# Fitting a nanobody to a Cytophagales transcriptional repressor

How can one binder cover greasy side chains while accommodating the charges beside them? This site on a transcriptional repressor from Cytophagales poses that problem: its leucines and methionines lie among aspartates and glutamates, which are costly to shield from water without a polar partner.

Target sequence: MNTDKLVGDLLHAHGLRKTQIRVEIIQQFMESDFGLRASEIINSLKANHDRVTVYRALNSFEENGIIHKASEDANGVKYALCGNECSSDHHEDTHAHFVCDECQNTFCLDDVKIPQPKVSDELTVNQVTFTINGICKECKA

Starting nanobody (VHH): QVQLQESGGGLVQPGGSLRLSCAASGTGYGFNIYGWYRQAPGKERELVASILDSTNQNYAESVEGRFTISRDNVKNTLYLQMNSLKPEDTAMYYCRDFSRKSWGQGTQVTVSS

The predicted pose of the binder on its target:
């Protein structure tokens, strides 16, 4: 089943012009069970695109509420598709992310809610992240 | 937390109809892409329908014209209307929010002569 039209409509709804690279990247996220790094996306693209083009697309998707940062380590950022809570004016992540220390797969823990810290009204909270590092079911076996 | 729960499966004769439901608790369906998958015994899970909104749907060739995907943002519910059912439609049916990475237990649809 071809999702090209639906991805194009998603891009338009988020204020972005449809391009081949944007469609391909979003399709990668739709097909993956896990969060993705830019390097994984580059390696899976059908067309040969340079790294700068991929990073620009990812930044544009994050700014427009299509993806969010799921984790970040020394090897870079992993991204995941946003749920209903991501908007153009801020990215509220209402669930935790799990990172497997063995296979590096990163996925959402929808059942684990992020505690919302109560901070002074003098502070502006832009982001709260909650990452659990451990060994996933597949790697424990 | 938000979870997706499938219902509406059952046993039906060829040519019959069923409507599957997928309820989401909490916030409603936004601009995300949602879909229905099915998996027959011994086969790979396949995407049969997907939806962004009321005007943006896509269907597998095997179900086009017979199945209709829809969403009700007031009830926070995704539907799959299945008409003119065939024995080859027998499968476990799952709904998916493409921003979520888990699968539910699904709802069984059995079409038997």
């Amino acid at each position: 089943m071809n999702t090209d039209k639906l991805v194009g409509d998603l891009l338009h709804a988020h204020g972005l012009r449809k391009t081949q690279i944007r469609v391909e990247i979003i399709q990668q996220f739709m097909e993956s069970d896990f969060g993705l790094r830019a390097s994984e996306i580059i390696n899976s693209l059908k067309a040969n695109h340079d790294r700068v083009t991929v990073y620009r697309a990812l930044n544009s998707f994050e700014e427009n509420g299509i993806i969010h940062k799921a984790s970040e380590d020394a090897n870079g950022v992993k991204y995941a598709l946003c749920g209903n809570e991501c908007s153009s004016d801020h990215h509220e992540d209402t669930h935790a992310h799990f990172v497997c220390d063995e296979c590096q797969n990163t996925f959402c823990l929808d059942d684990v809610k992020i505690p919302q810290p109560k901070v002074s009204d003098e502070l502006t909270v832009n982001q709260v992240t909650f990452t659990i590092n451990g060994i996933c079911k597949e790697c424990k076996a | 937390q938000v979870q997706l729960q499938e219902s509406g499966g059952g046993l039906v004769q060829p040519g019959g109809s069923l409507r599957l439901s997928c309820a989401a608790s909490g916030t409603g369906y936004g601009f995300n892409i949602y879909g229905w998958y099915r998996q027959a015994p011994g086969k790979e899970r396949e995407l049969v329908a997907s939806i962004l909104d009321s005007t943006n749907q896509n269907y597998a060739e095997s179900v086009e014209g017979r199945f209709t995907i829809s969403r009700d943002n007031v009830k926070n519910t995704l539907y799959l209307q299945m008409n003119s059912l065939k024995p080859e439609d027998t499968a476990m049916y799952y709904c998916r929010d493409f921003s979520r990475k888990s699968w539910g237990q699904g709802t069984q649809v059995t079409v038997s002569s």

All structures and effects on binding here are a prediction model's presumably reasonable guesses, not measurements. Numbering runs sequentially along each chain and follows no antibody scheme. Every replacement is in the binder, and each variant is built on and compared with the template, the best design so far.

## 1. Y29L and N58L

What happens when leucine replaces both Tyr29 in CDR1 and Asn58 in CDR2?

Prediction: The variant is a poorer predicted binder. In the template, Asn58 rests on target Met1 and hydrogen-bonds to the backbone of target Asn2, while Tyr29 only grazes target Asn84. Leucine's side chain cannot make that bond, a possible cost, but the variant's placement is too uncertain to tell.

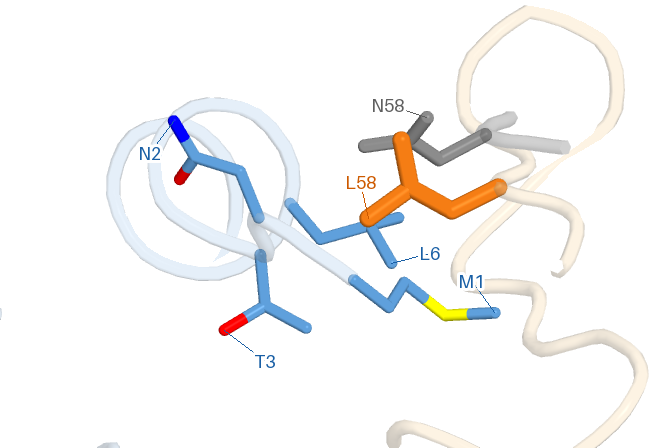
N58L beside target Met1, Asn2 and Leu6, with the old side chain gray, the new one orange and target residues blue. The close-ups each come from a single predicted structure, whose polar contacts are dashed; some don't hold up in repeat predictions, and the text doesn't count them.

## 2. L52M, R100S and K101S

How does the binder fare with methionine at CDR2 position 52 and serines at CDR3 positions 100 and 101?

Prediction: Predicted affinity falls. Leu52 lies against target Asp9 and Leu10, and Arg100 forms a salt bridge with target Asp110. Lys101 meets target Asp33 and bonds to the target backbone at Phe29 and Ser32. No reliable pose emerges, but removing positive charges from beside acidic residues plausibly hurts.

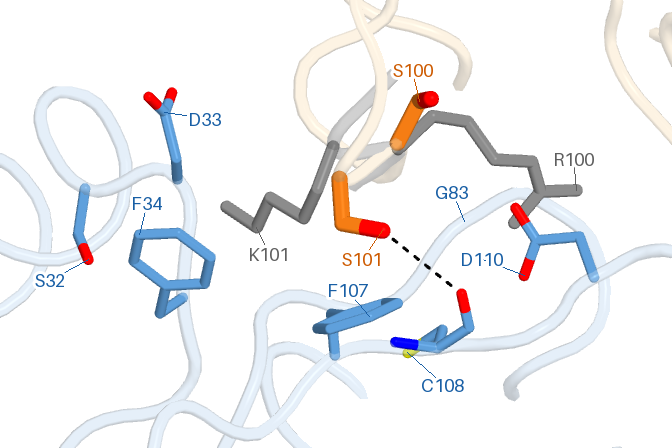
K101S and R100S near target Ser32, Asp33 and Asp110.

## 3. Y29S and N58Y

What if Tyr29 shrinks to serine while Asn58 grows to tyrosine?

Prediction: Predicted affinity rises, and this variant becomes the template. Tyr58 gives up the bond to target Asn2 but spreads across target Met1, Lys5, Leu6 and Asp9, hydrogen-bonding to Asp9. A ring tipped with a hydroxyl seems suited to this partly greasy, partly charged patch. Ser29 only brushes target Glu85, though its contribution cannot be separated. Elsewhere, binder Arg96 and Trp103 gain hydrogen bonds to the target's Ser32 backbone and Asp33, respectively.

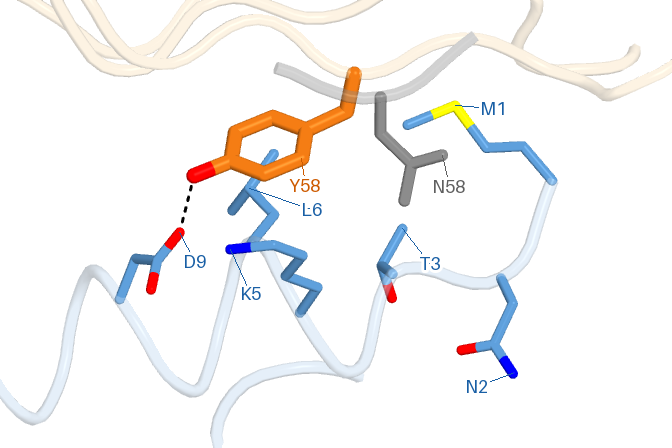
N58Y among target Met1, Lys5, Leu6 and Asp9.

## 4. L52H and S99W

What comes of histidine at position 52 and tryptophan at CDR3 position 99?

Prediction: This is a far poorer predicted binder, with no dependable pose. Histidine brings a polar ring to where Leu52 meets target Leu10. Tryptophan adds great bulk where Ser99 bonds to the backbone of target Cys82. Either could disturb the fit.

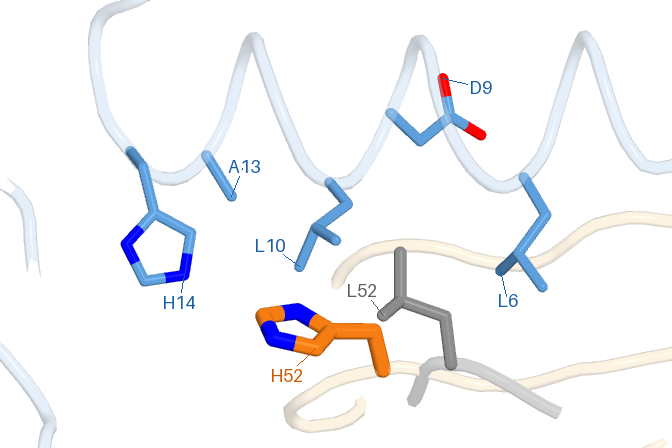
L52H near target Leu6, Asp9 and Leu10.

## 5. S29E, F31L and Y58D

How do glutamate at 29 and leucine at 31, both in CDR1, combine with aspartate at 58?

Prediction: Predicted affinity falls steeply. The template's Phe31 bonds through its backbone to target Asn84, and Ser29 lies near target Glu85. The variant cannot be placed with confidence, but Asp58 removes the broad ring and would face target Asp9, so lost packing and repulsion are likely contributors.

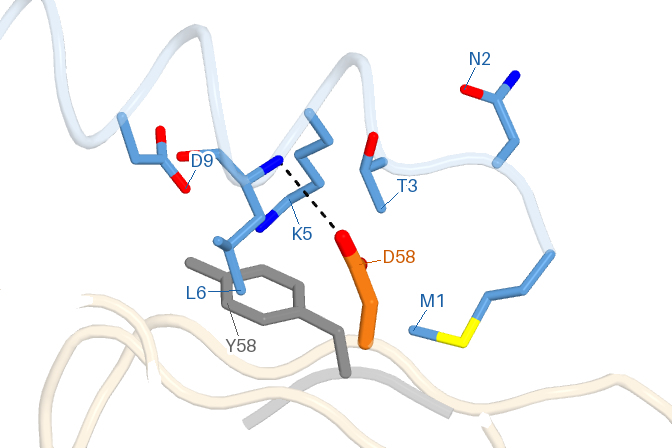
Y58D beside target Met1, Lys5 and Asp9.

## 6. N32L and S50M

What follows when Asn32 in CDR1 becomes leucine and Ser50 in CDR2 becomes methionine?

Prediction: The result is a much poorer predicted binder. Asn32 skims target Gly83 and Asn84, and Ser50 skims target Met1 and Leu6. These light contacts do not explain the drop, and the new arrangement is uncertain. Perhaps there is little spare room.

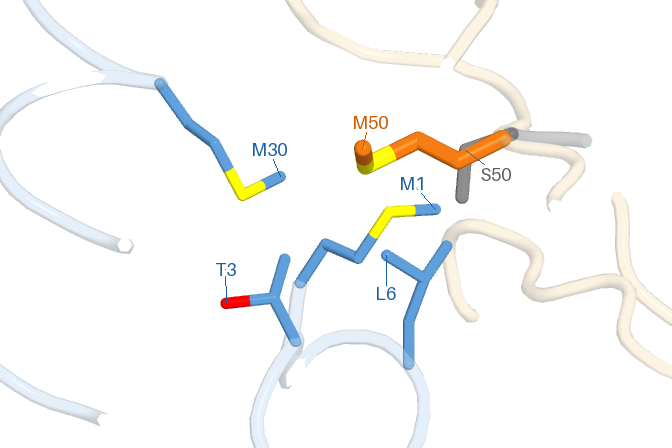
S50M near target Met1, Leu6 and Met30.

## 7. S50D and F98V

What about aspartate at 50, together with valine for Phe98 in CDR3?

Prediction: Predicted affinity falls sharply, and no trustworthy pose is found. Phe98 presses against target Met30, which the shorter valine might not reach. Asp50 would also put a charge beside the target's nonpolar Met1 and Leu6.

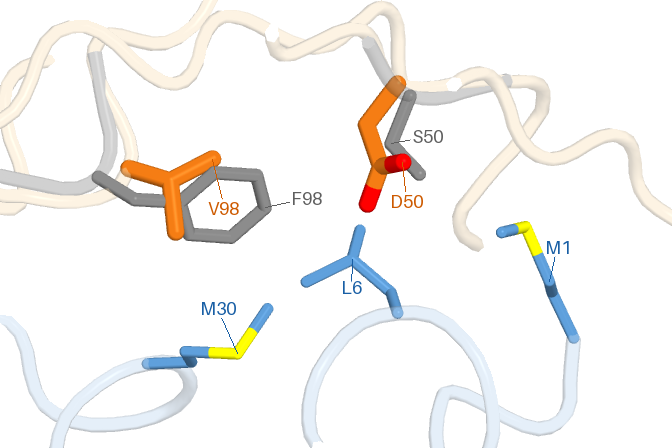
S50D and F98V near target Met1, Leu6 and Met30, with the variant laid onto the template's pose.

## 8. Y58F and R100D

How does the design respond to phenylalanine at 58 and aspartate at 100?

Prediction: It becomes a far poorer predicted binder. Phenylalanine keeps the ring but lacks the hydroxyl for bonding to target Asp9. Arg100 forms salt bridges with target Glu85 and Asp110, both of which should repel aspartate. The new contacts are uncertain, and neither replacement can be blamed alone.

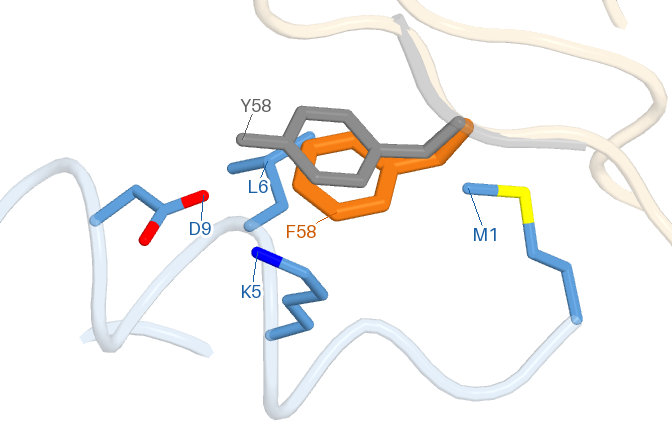
Y58F near target Lys5, Leu6 and Asp9, with the variant superimposed on the template's pose.

## 9. F31Y, Y34M and S54D

What is the effect of tyrosine at 31 and methionine at 34 in CDR1, plus aspartate at 54 in CDR2?

Prediction: This is a better predicted binder, and all three replacements enter the template. Tyr31 lies against target Asn84, where Phe31 offers a backbone hydrogen bond. Positions 34 and 54 make no consistent target contact before or after, so the contacts leave the gain largely unexplained.

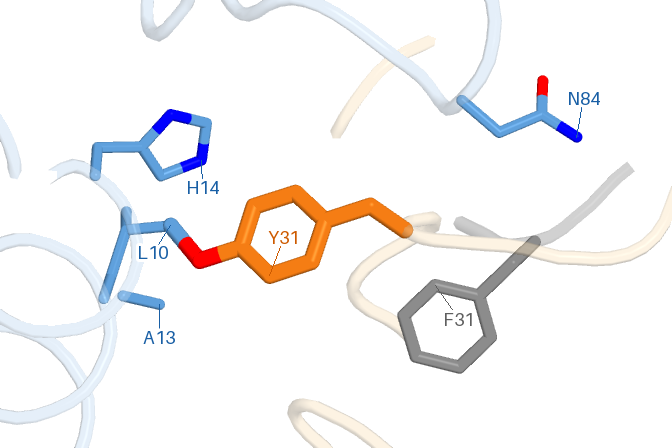
F31Y near target His14 and Asn84, with the old binder laid onto the new pose.

## 10. Y31L and Y58T

What if the tyrosines at 31 and 58 give way to leucine and threonine?

Prediction: A large fall in predicted affinity follows. Leu31 loses hold of target Asn84. Thr58 keeps target Met1 but loses Lys5, Leu6 and the bond to Asp9, presumably because it is too short. Binder Arg100 also loses its bridge to target Glu85, and new packing by binder Asn32, Leu52 and Asn56 apparently does not compensate.

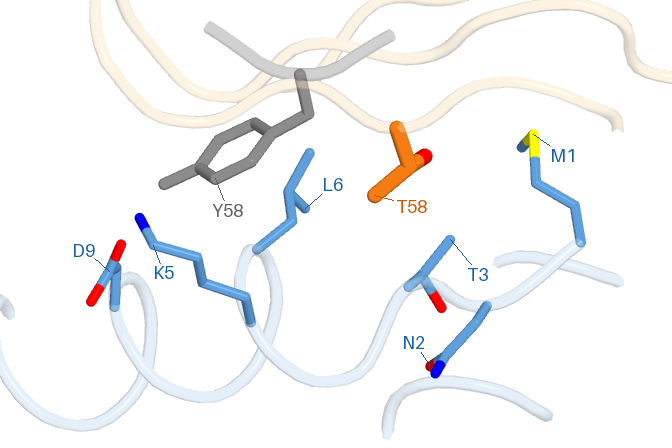
Y58T with target Met1, Lys5, Leu6 and Asp9.

## 11. S29R and Y59N

Where does arginine at 29, paired with asparagine at CDR2 position 59, leave the design?

Prediction: Predicted affinity is essentially unchanged, and the template stays. Ser29's glancing contact with target Asn84 becomes a hydrogen bond from Arg29's backbone, while position 59 only grazes target Met1 either way. An added hydrogen bond need not bring a net gain.

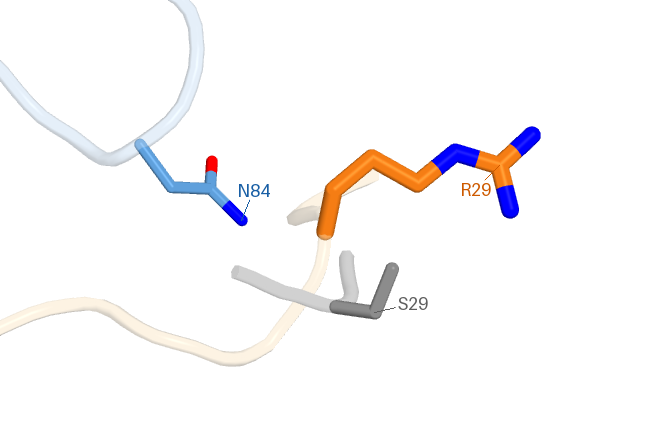
S29R beside target Asn84, with the old binder superimposed on the new pose.

## 12. Y31I, N56T and Y58N

What happens with isoleucine at 31, threonine at CDR2 position 56 and asparagine back at 58?

Prediction: The variant is a much poorer predicted binder. Ile31's backbone bonds to target Asn84, and Thr56 settles against target Asp9. Asn58 still reaches target Met1 and Lys5 and bonds to Asp9, but misses Leu6, suggesting that the bond alone is not enough. Binder Ser99, Arg100 and Trp103 also lose polar links to target Cys82, Glu85 and Asp33, respectively.

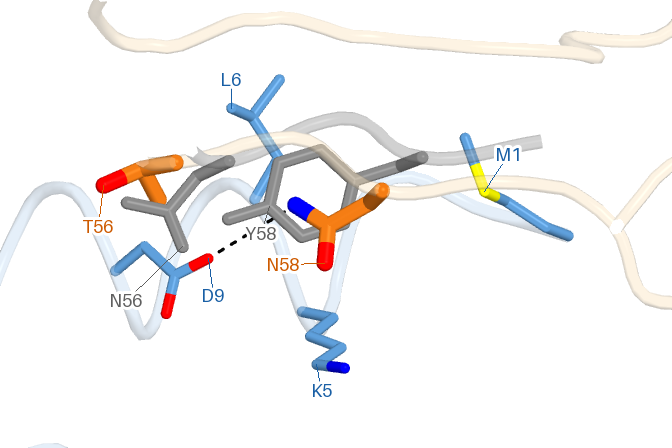
Y58N and N56T near target Met1, Lys5, Leu6 and Asp9.

## 13. L52Y and S99A

How do tyrosine at 52 and alanine at 99 compare with the template's leucine and serine?

Prediction: Predicted affinity falls a long way, with no clear placement. Tyrosine may be too bulky for Leu52's spot against target Asp9 and Leu10. Alanine lacks Ser99's hydroxyl for bonding to the backbone of target Cys82 and offers little surface in exchange.

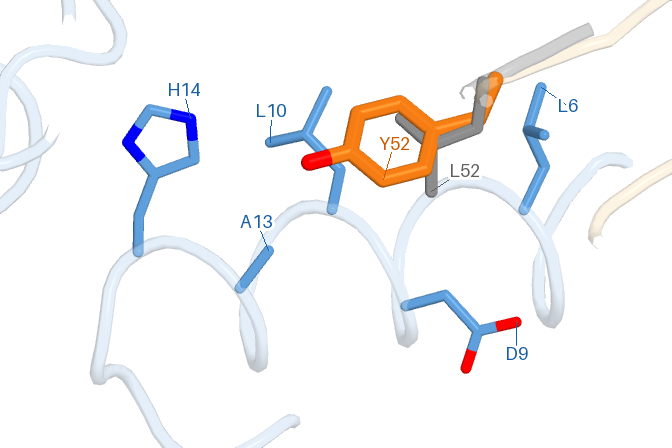
L52Y beside target Leu6, Asp9 and Leu10.

## 14. Y31G and S99V

What results from glycine at 31 and valine at 99?

Prediction: The variant is a better predicted binder and becomes the template. Gly31 gives up the packing against target Asn84, and Val99 trades the bond to target Cys82 for faint contact with target Leu81, Cys82 and Gly83. Meanwhile, binder Thr27 gains packing against target Asp110 and a bond to Asp111, and binder Leu52 reaches target Leu6. The binder may settle better overall, although its Asn32 and Arg96 lose bonds to the target backbone.

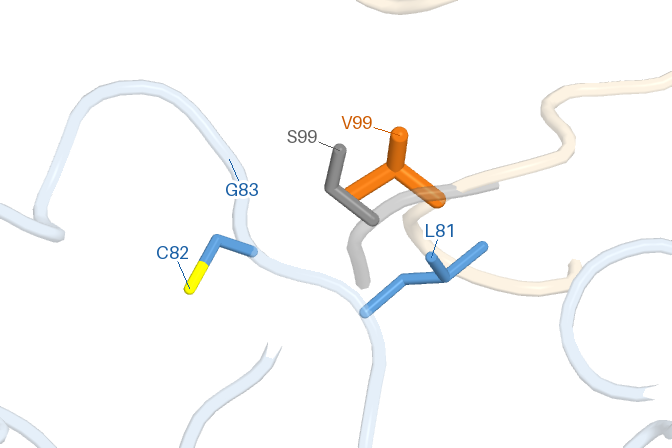
S99V alongside target Leu81, Cys82 and Gly83.

## 15. G30S, S50D and R100P

What do serine at CDR1 position 30, aspartate at 50 and proline at 100 do together?

Prediction: They make a far poorer predicted binder, whose pose is unreliable. Gly30 only brushes target Asn84. Proline cannot keep Arg100's salt bridges to target Glu85 and Asp110 and may distort CDR3, while Asp50 would again bring charge near target Met1 and Leu6.

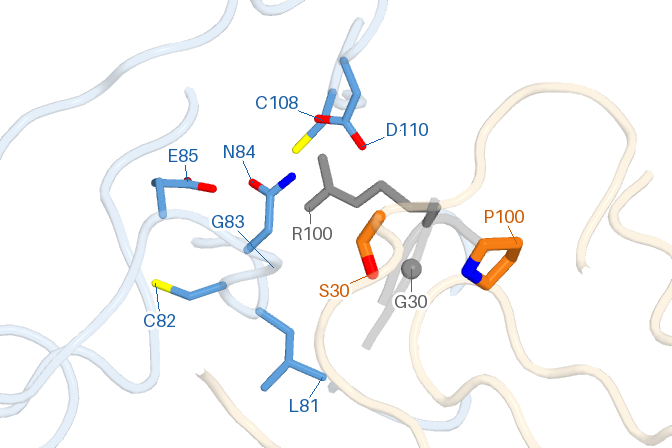
R100P and G30S near target Asn84, Glu85 and Asp110.

## The resulting design

Variant 14 is the best overall, carrying Y29S, F31G, Y34M, S54D, N58Y and S99V relative to the start. It is a far better predicted binder than the starting design, with a moderately confident modelled interface.

Final sequence: QVQLQESGGGLVQPGGSLRLSCAASGTGSGGNIMGWYRQAPGKERELVASILDDTNQYYAESVEGRFTISRDNVKNTLYLQMNSLKPEDTAMYYCRDFVRKSWGQGTQVTVSS

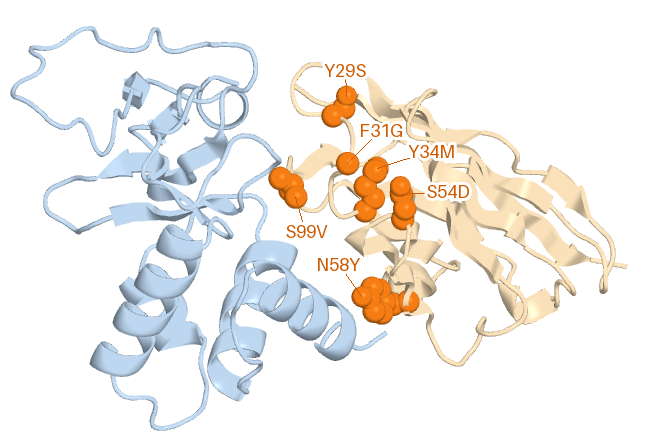
The final complex, with the target pale blue, the binder pale orange and side chains that differ from the start as orange spheres.

## What this target wants

Because replacements always come in groups, these preferences are inferences. Against the target's Met1 and the helix bearing Lys5, Leu6, Asp9 and Leu10, the predictions favor binder Tyr58, which combines broad packing with a hydrogen bond. The binder's aliphatic Ile33, Leu47 and Leu52 complete that patch, and Phe98 covers target Met30.

Opposite the acidic loops, they favor positive side chains in CDR3: Arg100 for target Glu85 and Asp110, and Arg96 and Lys101 around target Asp33. Binder position 99 accommodates serine or valine, position 29 accepts serine or arginine, and position 31 needs no ring.

The predictions disfavor variants that replace Tyr58 or Leu52, remove CDR3's positive charges, shrink Phe98, or put an acidic or bulky side chain at binder position 50.